# Fitting a nanobody to a helix-and-loop patch on a Bacteroidota esterase

This site on a Bacteroidota esterase posed a mixed chemical problem: a binder had to cover phenylalanine, leucine and methionine side chains while satisfying the polar amides and backbone groups around them.

Target sequence: MLLCALLSGLFFYHKGAQRKSQRHSKEINLDMSFTAKYTVGIGDINYGGHLGNDKALIIFHDARIQFLNNFGLTELNIGESKGIIMVDAQIKYLGQVSLHDELEVDINIEVENTKKFVVNYLVKNAKTHKDVISGTTGMLCFDYTDQKVKQLPETFVNLFE

Starting nanobody: QVQLVESGGGLVQPGGSLRLSCAASGSNYRVFGSGWYRQAPGKQRELVAHIRWNGKIKYADSVKGRFTISRDNAKNTVYLQMNSLKPEDTAVYYCNEIFVSDDPSVPPGAGLGKSWGQGTQVTVSS

Structure prediction before any mutation:
Amino acid sequence: MLLCALLSGLFFYHKGAQRKSQRHSKEINLDMSFTAKYTVGIGDINYGGHLGNDKALIIFHDARIQFLNNFGLTELNIGESKGIIMVDAQIKYLGQVSLHDELEVDINIEVENTKKFVVNYLVKNAKTHKDVISGTTGMLCFDYTDQKVKQLPETFVNLFE
Amino acid sequence: QVQLVESGGGLVQPGGSLRLSCAASGSNYRVFGSGWYRQAPGKQRELVAHIRWNGKIKYADSVKGRFTISRDNAKNTVYLQMNSLKPEDTAVYYCNEIFVSDDPSVPPGAGLGKSWGQGTQVTVSS
């Protein structure tokens, strides 16, 4: 089974397998990033054969979902039945993205205050290892049942601080 | 679900060393962080050191340079090496793990939790 039924260190083993870049040995035991994967599809490409301007946010969204799922979370529930909404975004286009490119999206999270966190994205071409997109999304803790902004769950904050 | 057992505490003279161990057991979970906390009599429990899912380590200012946290993933055990111990380090030391349940009966987001050991006494005294 892909889950590596070995009981110990399951989560930490994913770090080594995800980092087949040219700098493998410098990825030390003290600083792990989560890396999502994304394959560029025809729906991502505009008529001119380039990544559509709006598609960076789709790539970020897909990666953010993968990231949350890795912790057993969803955008509707990051603990205590509280969800998240995106309130801002910044995107920087660094390089070319073509159809069928395999992308790796490195994600980290910064808690800004009791209600908000920022997701940082660095998108690389998996074959060339070049950075192609970077950016951020601001995420606010949001209770969809009463439509109100809420404090982030303590255990969620503890994952990242 | 996740059971934590600390060991390695005891009585030691100032300047001495101890190594605490925390063995984790259980099934159907993934660990996303491990740490050591301590509680002296009459005081609140405070962080000593932790390792997060991304590998980052944080130490309380009072123990930097003297204590070292590490984790052996193969043994599912987290350690705290305590050197240059001071009377102020006297406390019950607790290990802690942040985990997510893989039990399919647990809804997403509801399986994120923390588990604590029962604690081990460290006493630094002449």

Numbering is sequential along each chain, not an antibody scheme. Initially, binder F32, W53, I98, V100 and L112 covered the patch around target F71 and L159, while binder R30, R52 and G109 hydrogen-bonded to the surrounding backbone.

All structures and outcomes here were computed, with no assay behind any verdict. Each trial was compared with its parent, the best design so far, and only mutations that came out ahead were carried forward.

## CDR1 and the patch around target F71

Trial 1, R30Q with F32L, gave a poorer predicted binder. In the parent, R30 hydrogen-bonded to the target's N70 backbone and F32 lay against target F71 and L159. The variant could not be placed reliably, so its contacts offered no explanation.

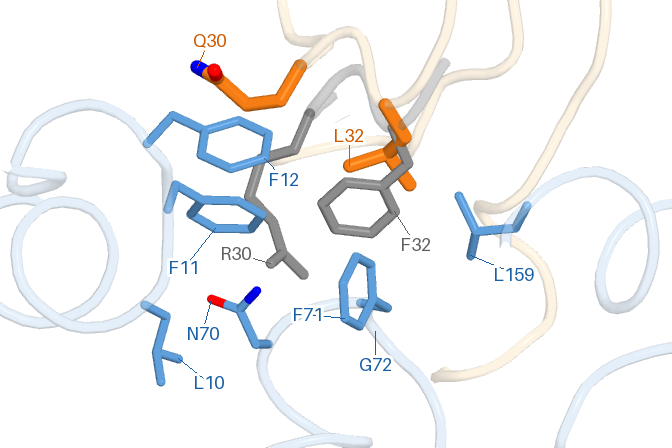
R30Q and F32L near target N70, F71 and L159, with old side chains gray, new ones orange and target residues blue. Each close-up shows one of several predicted models, with close polar atoms joined by dashes; some don't hold up in repeat predictions, and the text doesn't count them.

Trial 2 paired R30K with G109N in CDR3 and came out behind in the prediction. Both positions had bonded to target backbone, at N70 and G72 respectively. Lysine keeps the charge but has less reach; without a trustworthy pose, neither mutation could be blamed.

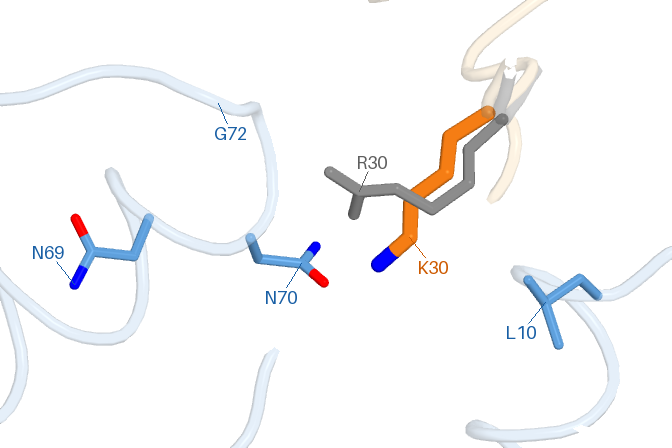
R30K laid onto the parent's pose, near target N69, N70 and G72.

In trial 3, F32P was predicted to stabilize the complex greatly and entered the parent. Proline kept the contacts with target F71 and L159, and its compact ring may have let the binder settle differently. In the shifted pose, I98 reached target T155 and the G109 backbone bonded to target N77, although W53 lost its bond to the target's L159 backbone.

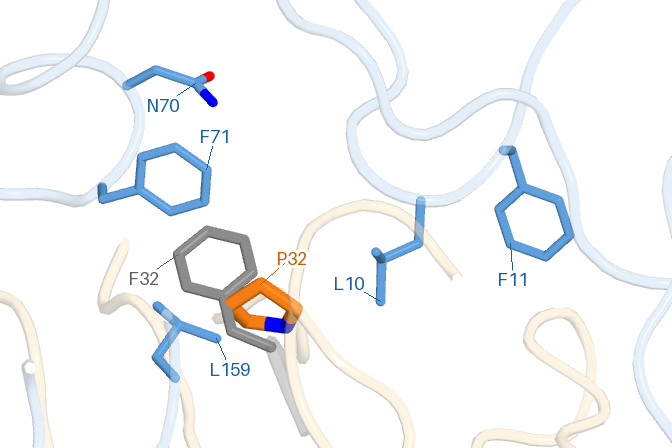
F32P beside target F71 and L159.

## The target's C-terminal helix

Y59T with K114Q, trial 4, came out far ahead in the prediction, and both were kept. CDR2 position 59 had no lasting target contact before or after. In CDR3, K114's salt bridge with target E154 gave way to hydrogen bonds from Q114 to target T155 and N158. An amide both donates and accepts, which plausibly suited this polar face, but K114Q was never tested alone.

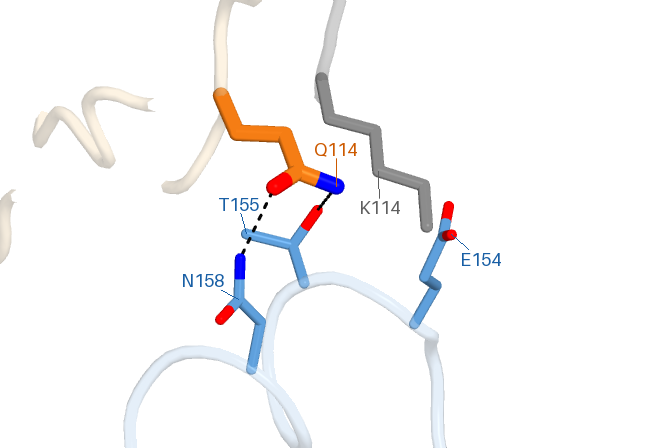
K114Q beside target E154, T155 and N158.

Trial 5 put H50N and R52L into CDR2 and was expected to hurt. R52 had bonded to the target's N158 side chain and N158 and L159 backbone, whereas leucine could only rest against target L159, F160 and E161. N50 gained a bond to the target's E161 backbone, but binder Y37 and N96 let go of target N158, suggesting a weakened polar network.

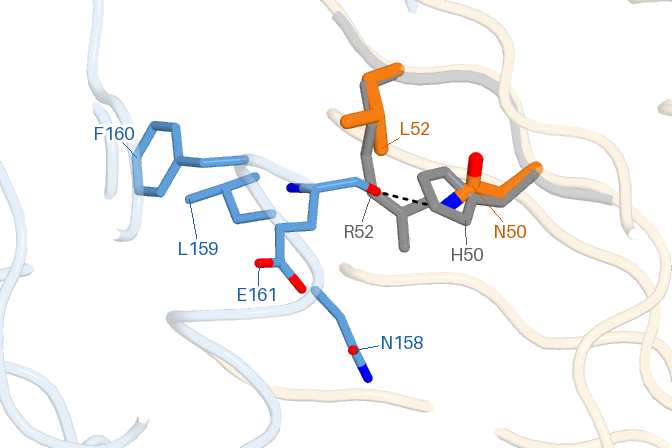
H50N and R52L near target N158 through E161, with the parent laid onto the new pose.

## The loop rim and the central patch

Trial 6, R30M with G55D, produced a far poorer predicted binder. Methionine preserved the contact with target M32 but lost arginine's hydrogen bonds to target N70. In CDR2, G55 had only grazed target N29, and D55 brought a negative charge close to target D31. Lost bonding and repulsion could each have contributed.

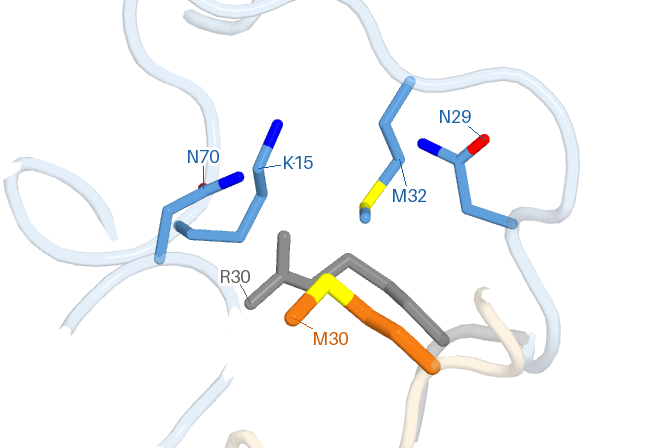
R30M near target M32 and N70, with the parent laid onto the new pose.

G109F, in trial 7, was predicted to destabilize the complex severely. The glycine backbone had bonded to target G72 and N77; phenylalanine instead leaned on target N69, G72 and T74. Side-chain packing apparently could not replace a close backbone approach.

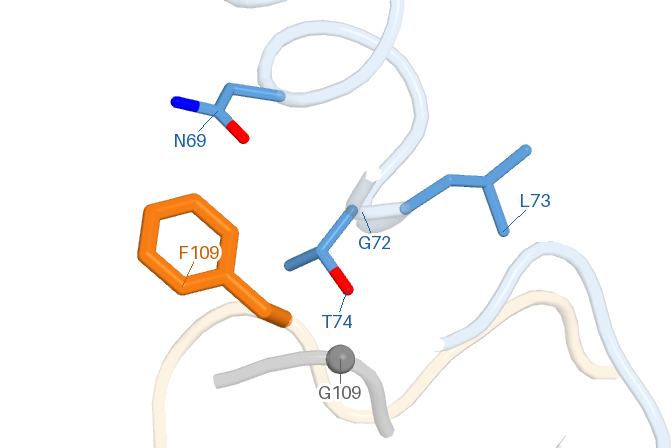
G109F near target N69, G72 and T74, with the parent overlaid.

Trial 8 tested I98N, which fell far behind in the prediction. This CDR3 isoleucine had sat against target N158 and L159. No dependable pose emerged, but a polar amide was probably a poor cover for the target's leucine.

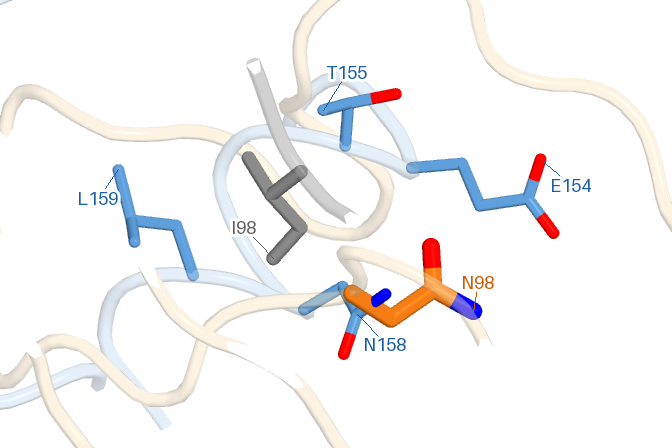
I98N laid onto the parent's pose, near target N158 and L159.

With G109H, trial 9 yielded a poorer predicted binder. Histidine touched target T74, but the backbone bonds to target G72 and N77 disappeared. As the pose moved, R52 and N96 also lost bonds to target N158, so the cost may have spread across the interface.

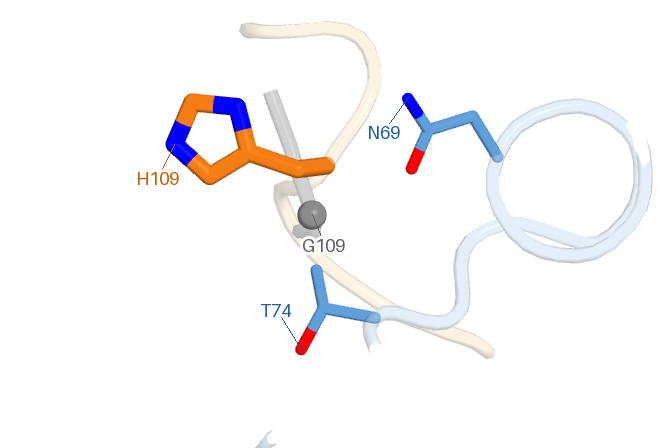
G109H near target N69 and T74, with the parent overlaid.

Trial 10 combined S27L with G109A and was expected to hurt badly. CDR1 position 27 made no stable contact in either form. A109 lost glycine's hold on target G72 and N77, and the binder adopted a different pose. Even a methyl group may have been too much there, though S27L could not be excluded.

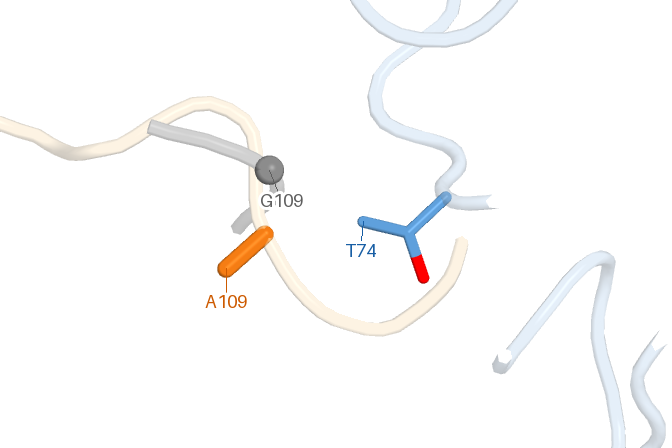
G109A near target T74, with the parent overlaid.

In trial 11, I98S with G113T came out far behind in the prediction. I98 had covered target N158 and L159, while G113 only brushed target T155. The variant's placement was uncertain, but the result, like I98N, fitted a need for nonpolar bulk at position 98.

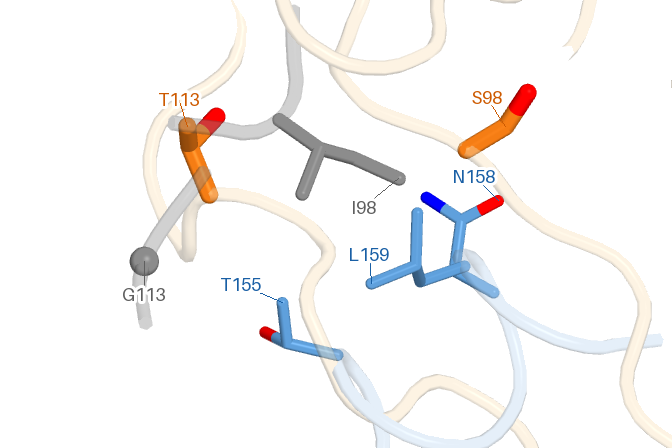
I98S and G113T laid onto the parent's pose, near target T155, N158 and L159.

## Around target L159 and F71

Trial 12, R52Q with I98V, was predicted to destabilize the complex. Glutamine bonded to the target backbone at N158 and E161, but lacked arginine's bonds to the N158 side chain and L159 backbone. Valine still touched target L159 but no longer N158. Shorter reach at either position could explain the loss.

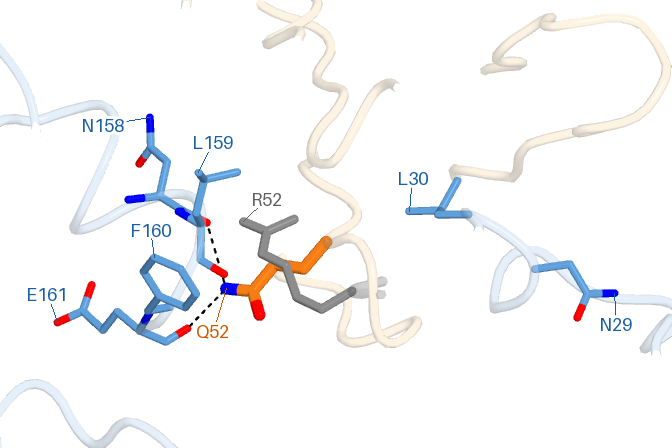
R52Q beside target N158, L159 and E161.

G33A with V100T made trial 13 a much poorer predicted binder. Position 33 stayed marginally in touch with target L159. V100 had contacted target M32 and F71; threonine kept F71 and bonded to its backbone, but lost M32. R52 also lost bonds to target N158 and L159, so the new hydrogen bond seemingly did not cover the pair's costs.

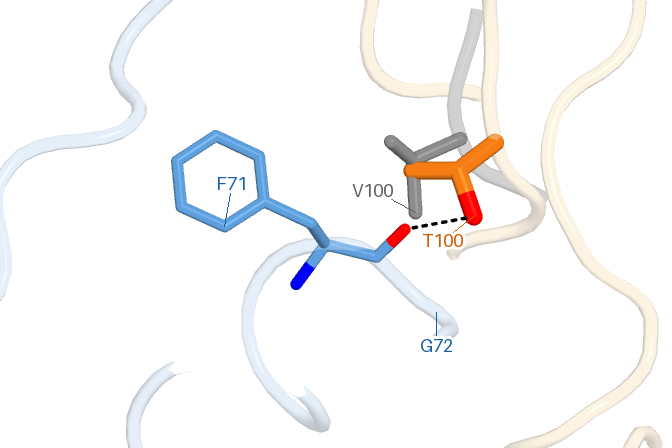
V100T near target F71 and G72, with the parent overlaid.

Trial 14, G109L, landed far behind in the prediction. Like phenylalanine, leucine traded the backbone bonds to target G72 and N77 for packing against target N69, G72 and T74. This suggested that aliphatic bulk suited the spot no better than a ring.

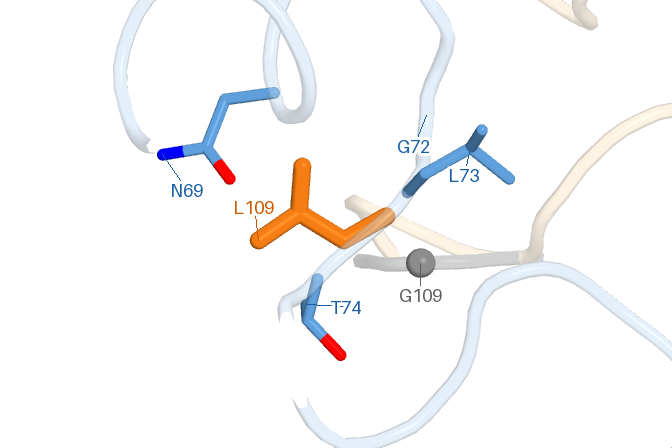
G109L near target N69, G72 and T74, with the parent overlaid.

Trial 15 introduced P32R and G113L, together expected to hurt. Arginine kept proline's contacts with target F71 and L159, lost target M32 and bonded to the target's N70 backbone. Binder R30 lost its own hold on M32 and N70, perhaps displaced by the new arginine. Position 113 still only skimmed target T155.

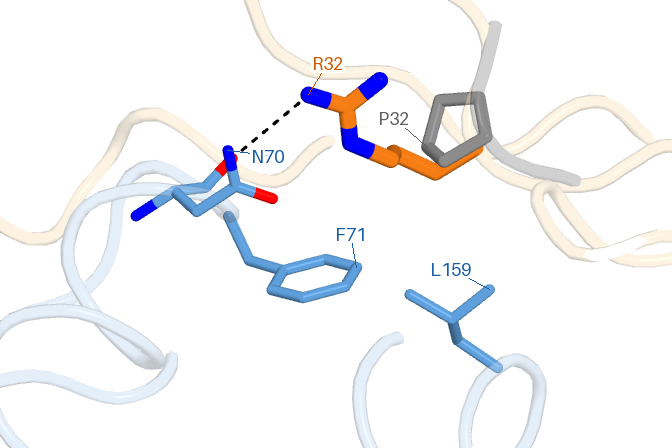
P32R near target N70, F71 and L159, with the parent overlaid.

## CDR3 beside target G72 and N77

In trial 16, A110E with G111R gave a better predicted binder, which became the parent. Position 110 stayed at the fringe of target G72 and N77. R111 retained glycine's backbone bond to target G72 and added packing against it, while G109 lost its bond to target N77. The added packing may have helped, but neither mutation was isolated.

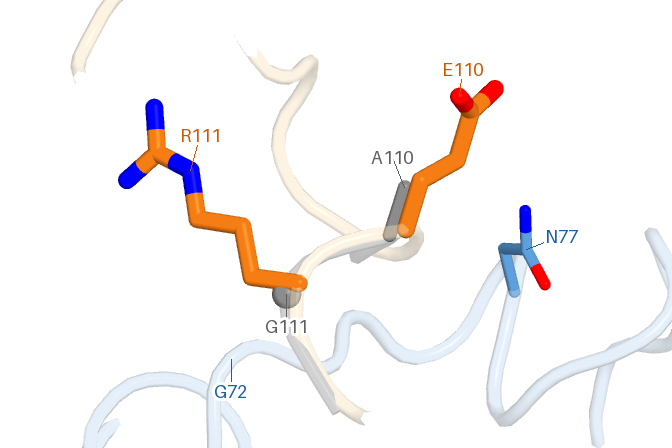
A110E and G111R near target G72 and N77, with the earlier binder overlaid.

S27T with G109K, trial 17, was predicted to destabilize the complex. T27 came just within reach of target K26. K109 gave up the backbone bond to target G72 and only grazed target N77, again consistent with a preference for glycine.

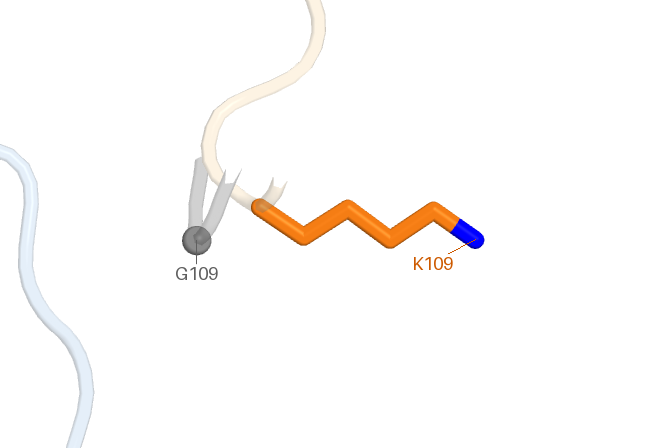
G109K with the parent overlaid and no target residue near enough to draw.

Trial 18, E110F, came out behind in the prediction. Glutamate had made only glancing contact with target G72 and N77, and phenylalanine with G72 alone, so local contacts explained little. The pose did shift, and R52 and N96 lost bonds to target N158.

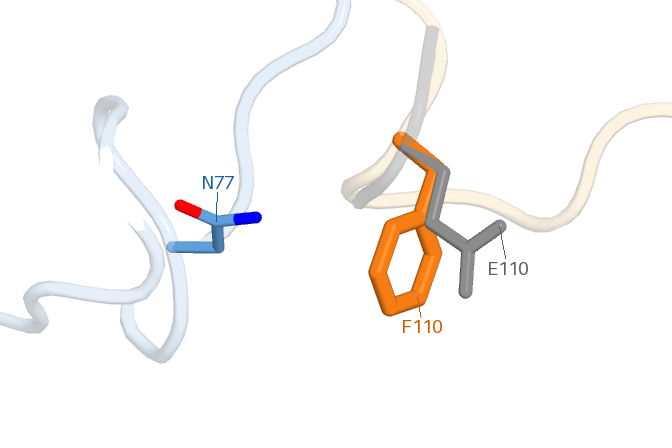
E110F near target N77, with the parent overlaid.

## The whole interface

The best design came from trial 16. It carried F32P, Y59T, A110E, G111R and K114Q, and was a far better predicted binder than the start.

Final sequence: QVQLVESGGGLVQPGGSLRLSCAASGSNYRVPGSGWYRQAPGKQRELVAHIRWNGKIKTADSVKGRFTISRDNAKNTVYLQMNSLKPEDTAVYYCNEIFVSDDPSVPPGERLGQSWGQGTQVTVSS

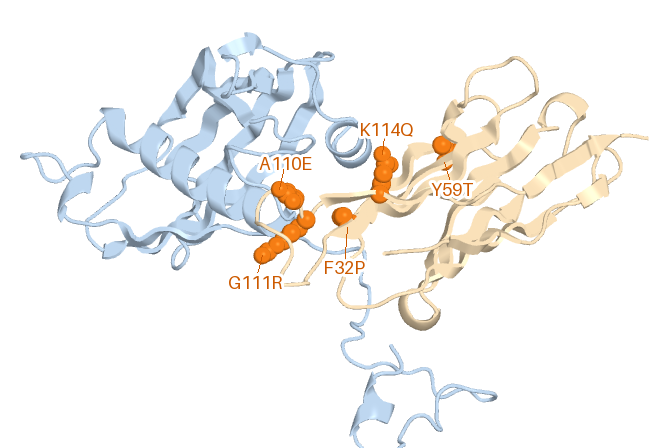
The final complex, with the target pale blue, the binder pale orange and side chains changed from the start as orange spheres.

The predictions favored a nonpolar center over target M32, F71 and L159: compact proline at binder position 32, isoleucine at 98 and valine at 100, alongside W53 and L112, which were never varied. Around it, they favored side chains that could reach and hydrogen-bond, with R30 meeting target N70, and R52 and Q114 joining Y37 and N96 at target N158. At target G72, they favored backbone pairing through G109 and R111, with glutamate rather than phenylalanine between them.

The predicted things to avoid were any side chain at 109, polar replacements at 98 or 100, loss of the arginine at 30 or 52, and an acid beside target D31. The evidence was firmest at 98 and 109, where single mutations were tested; the other warnings rested on paired changes.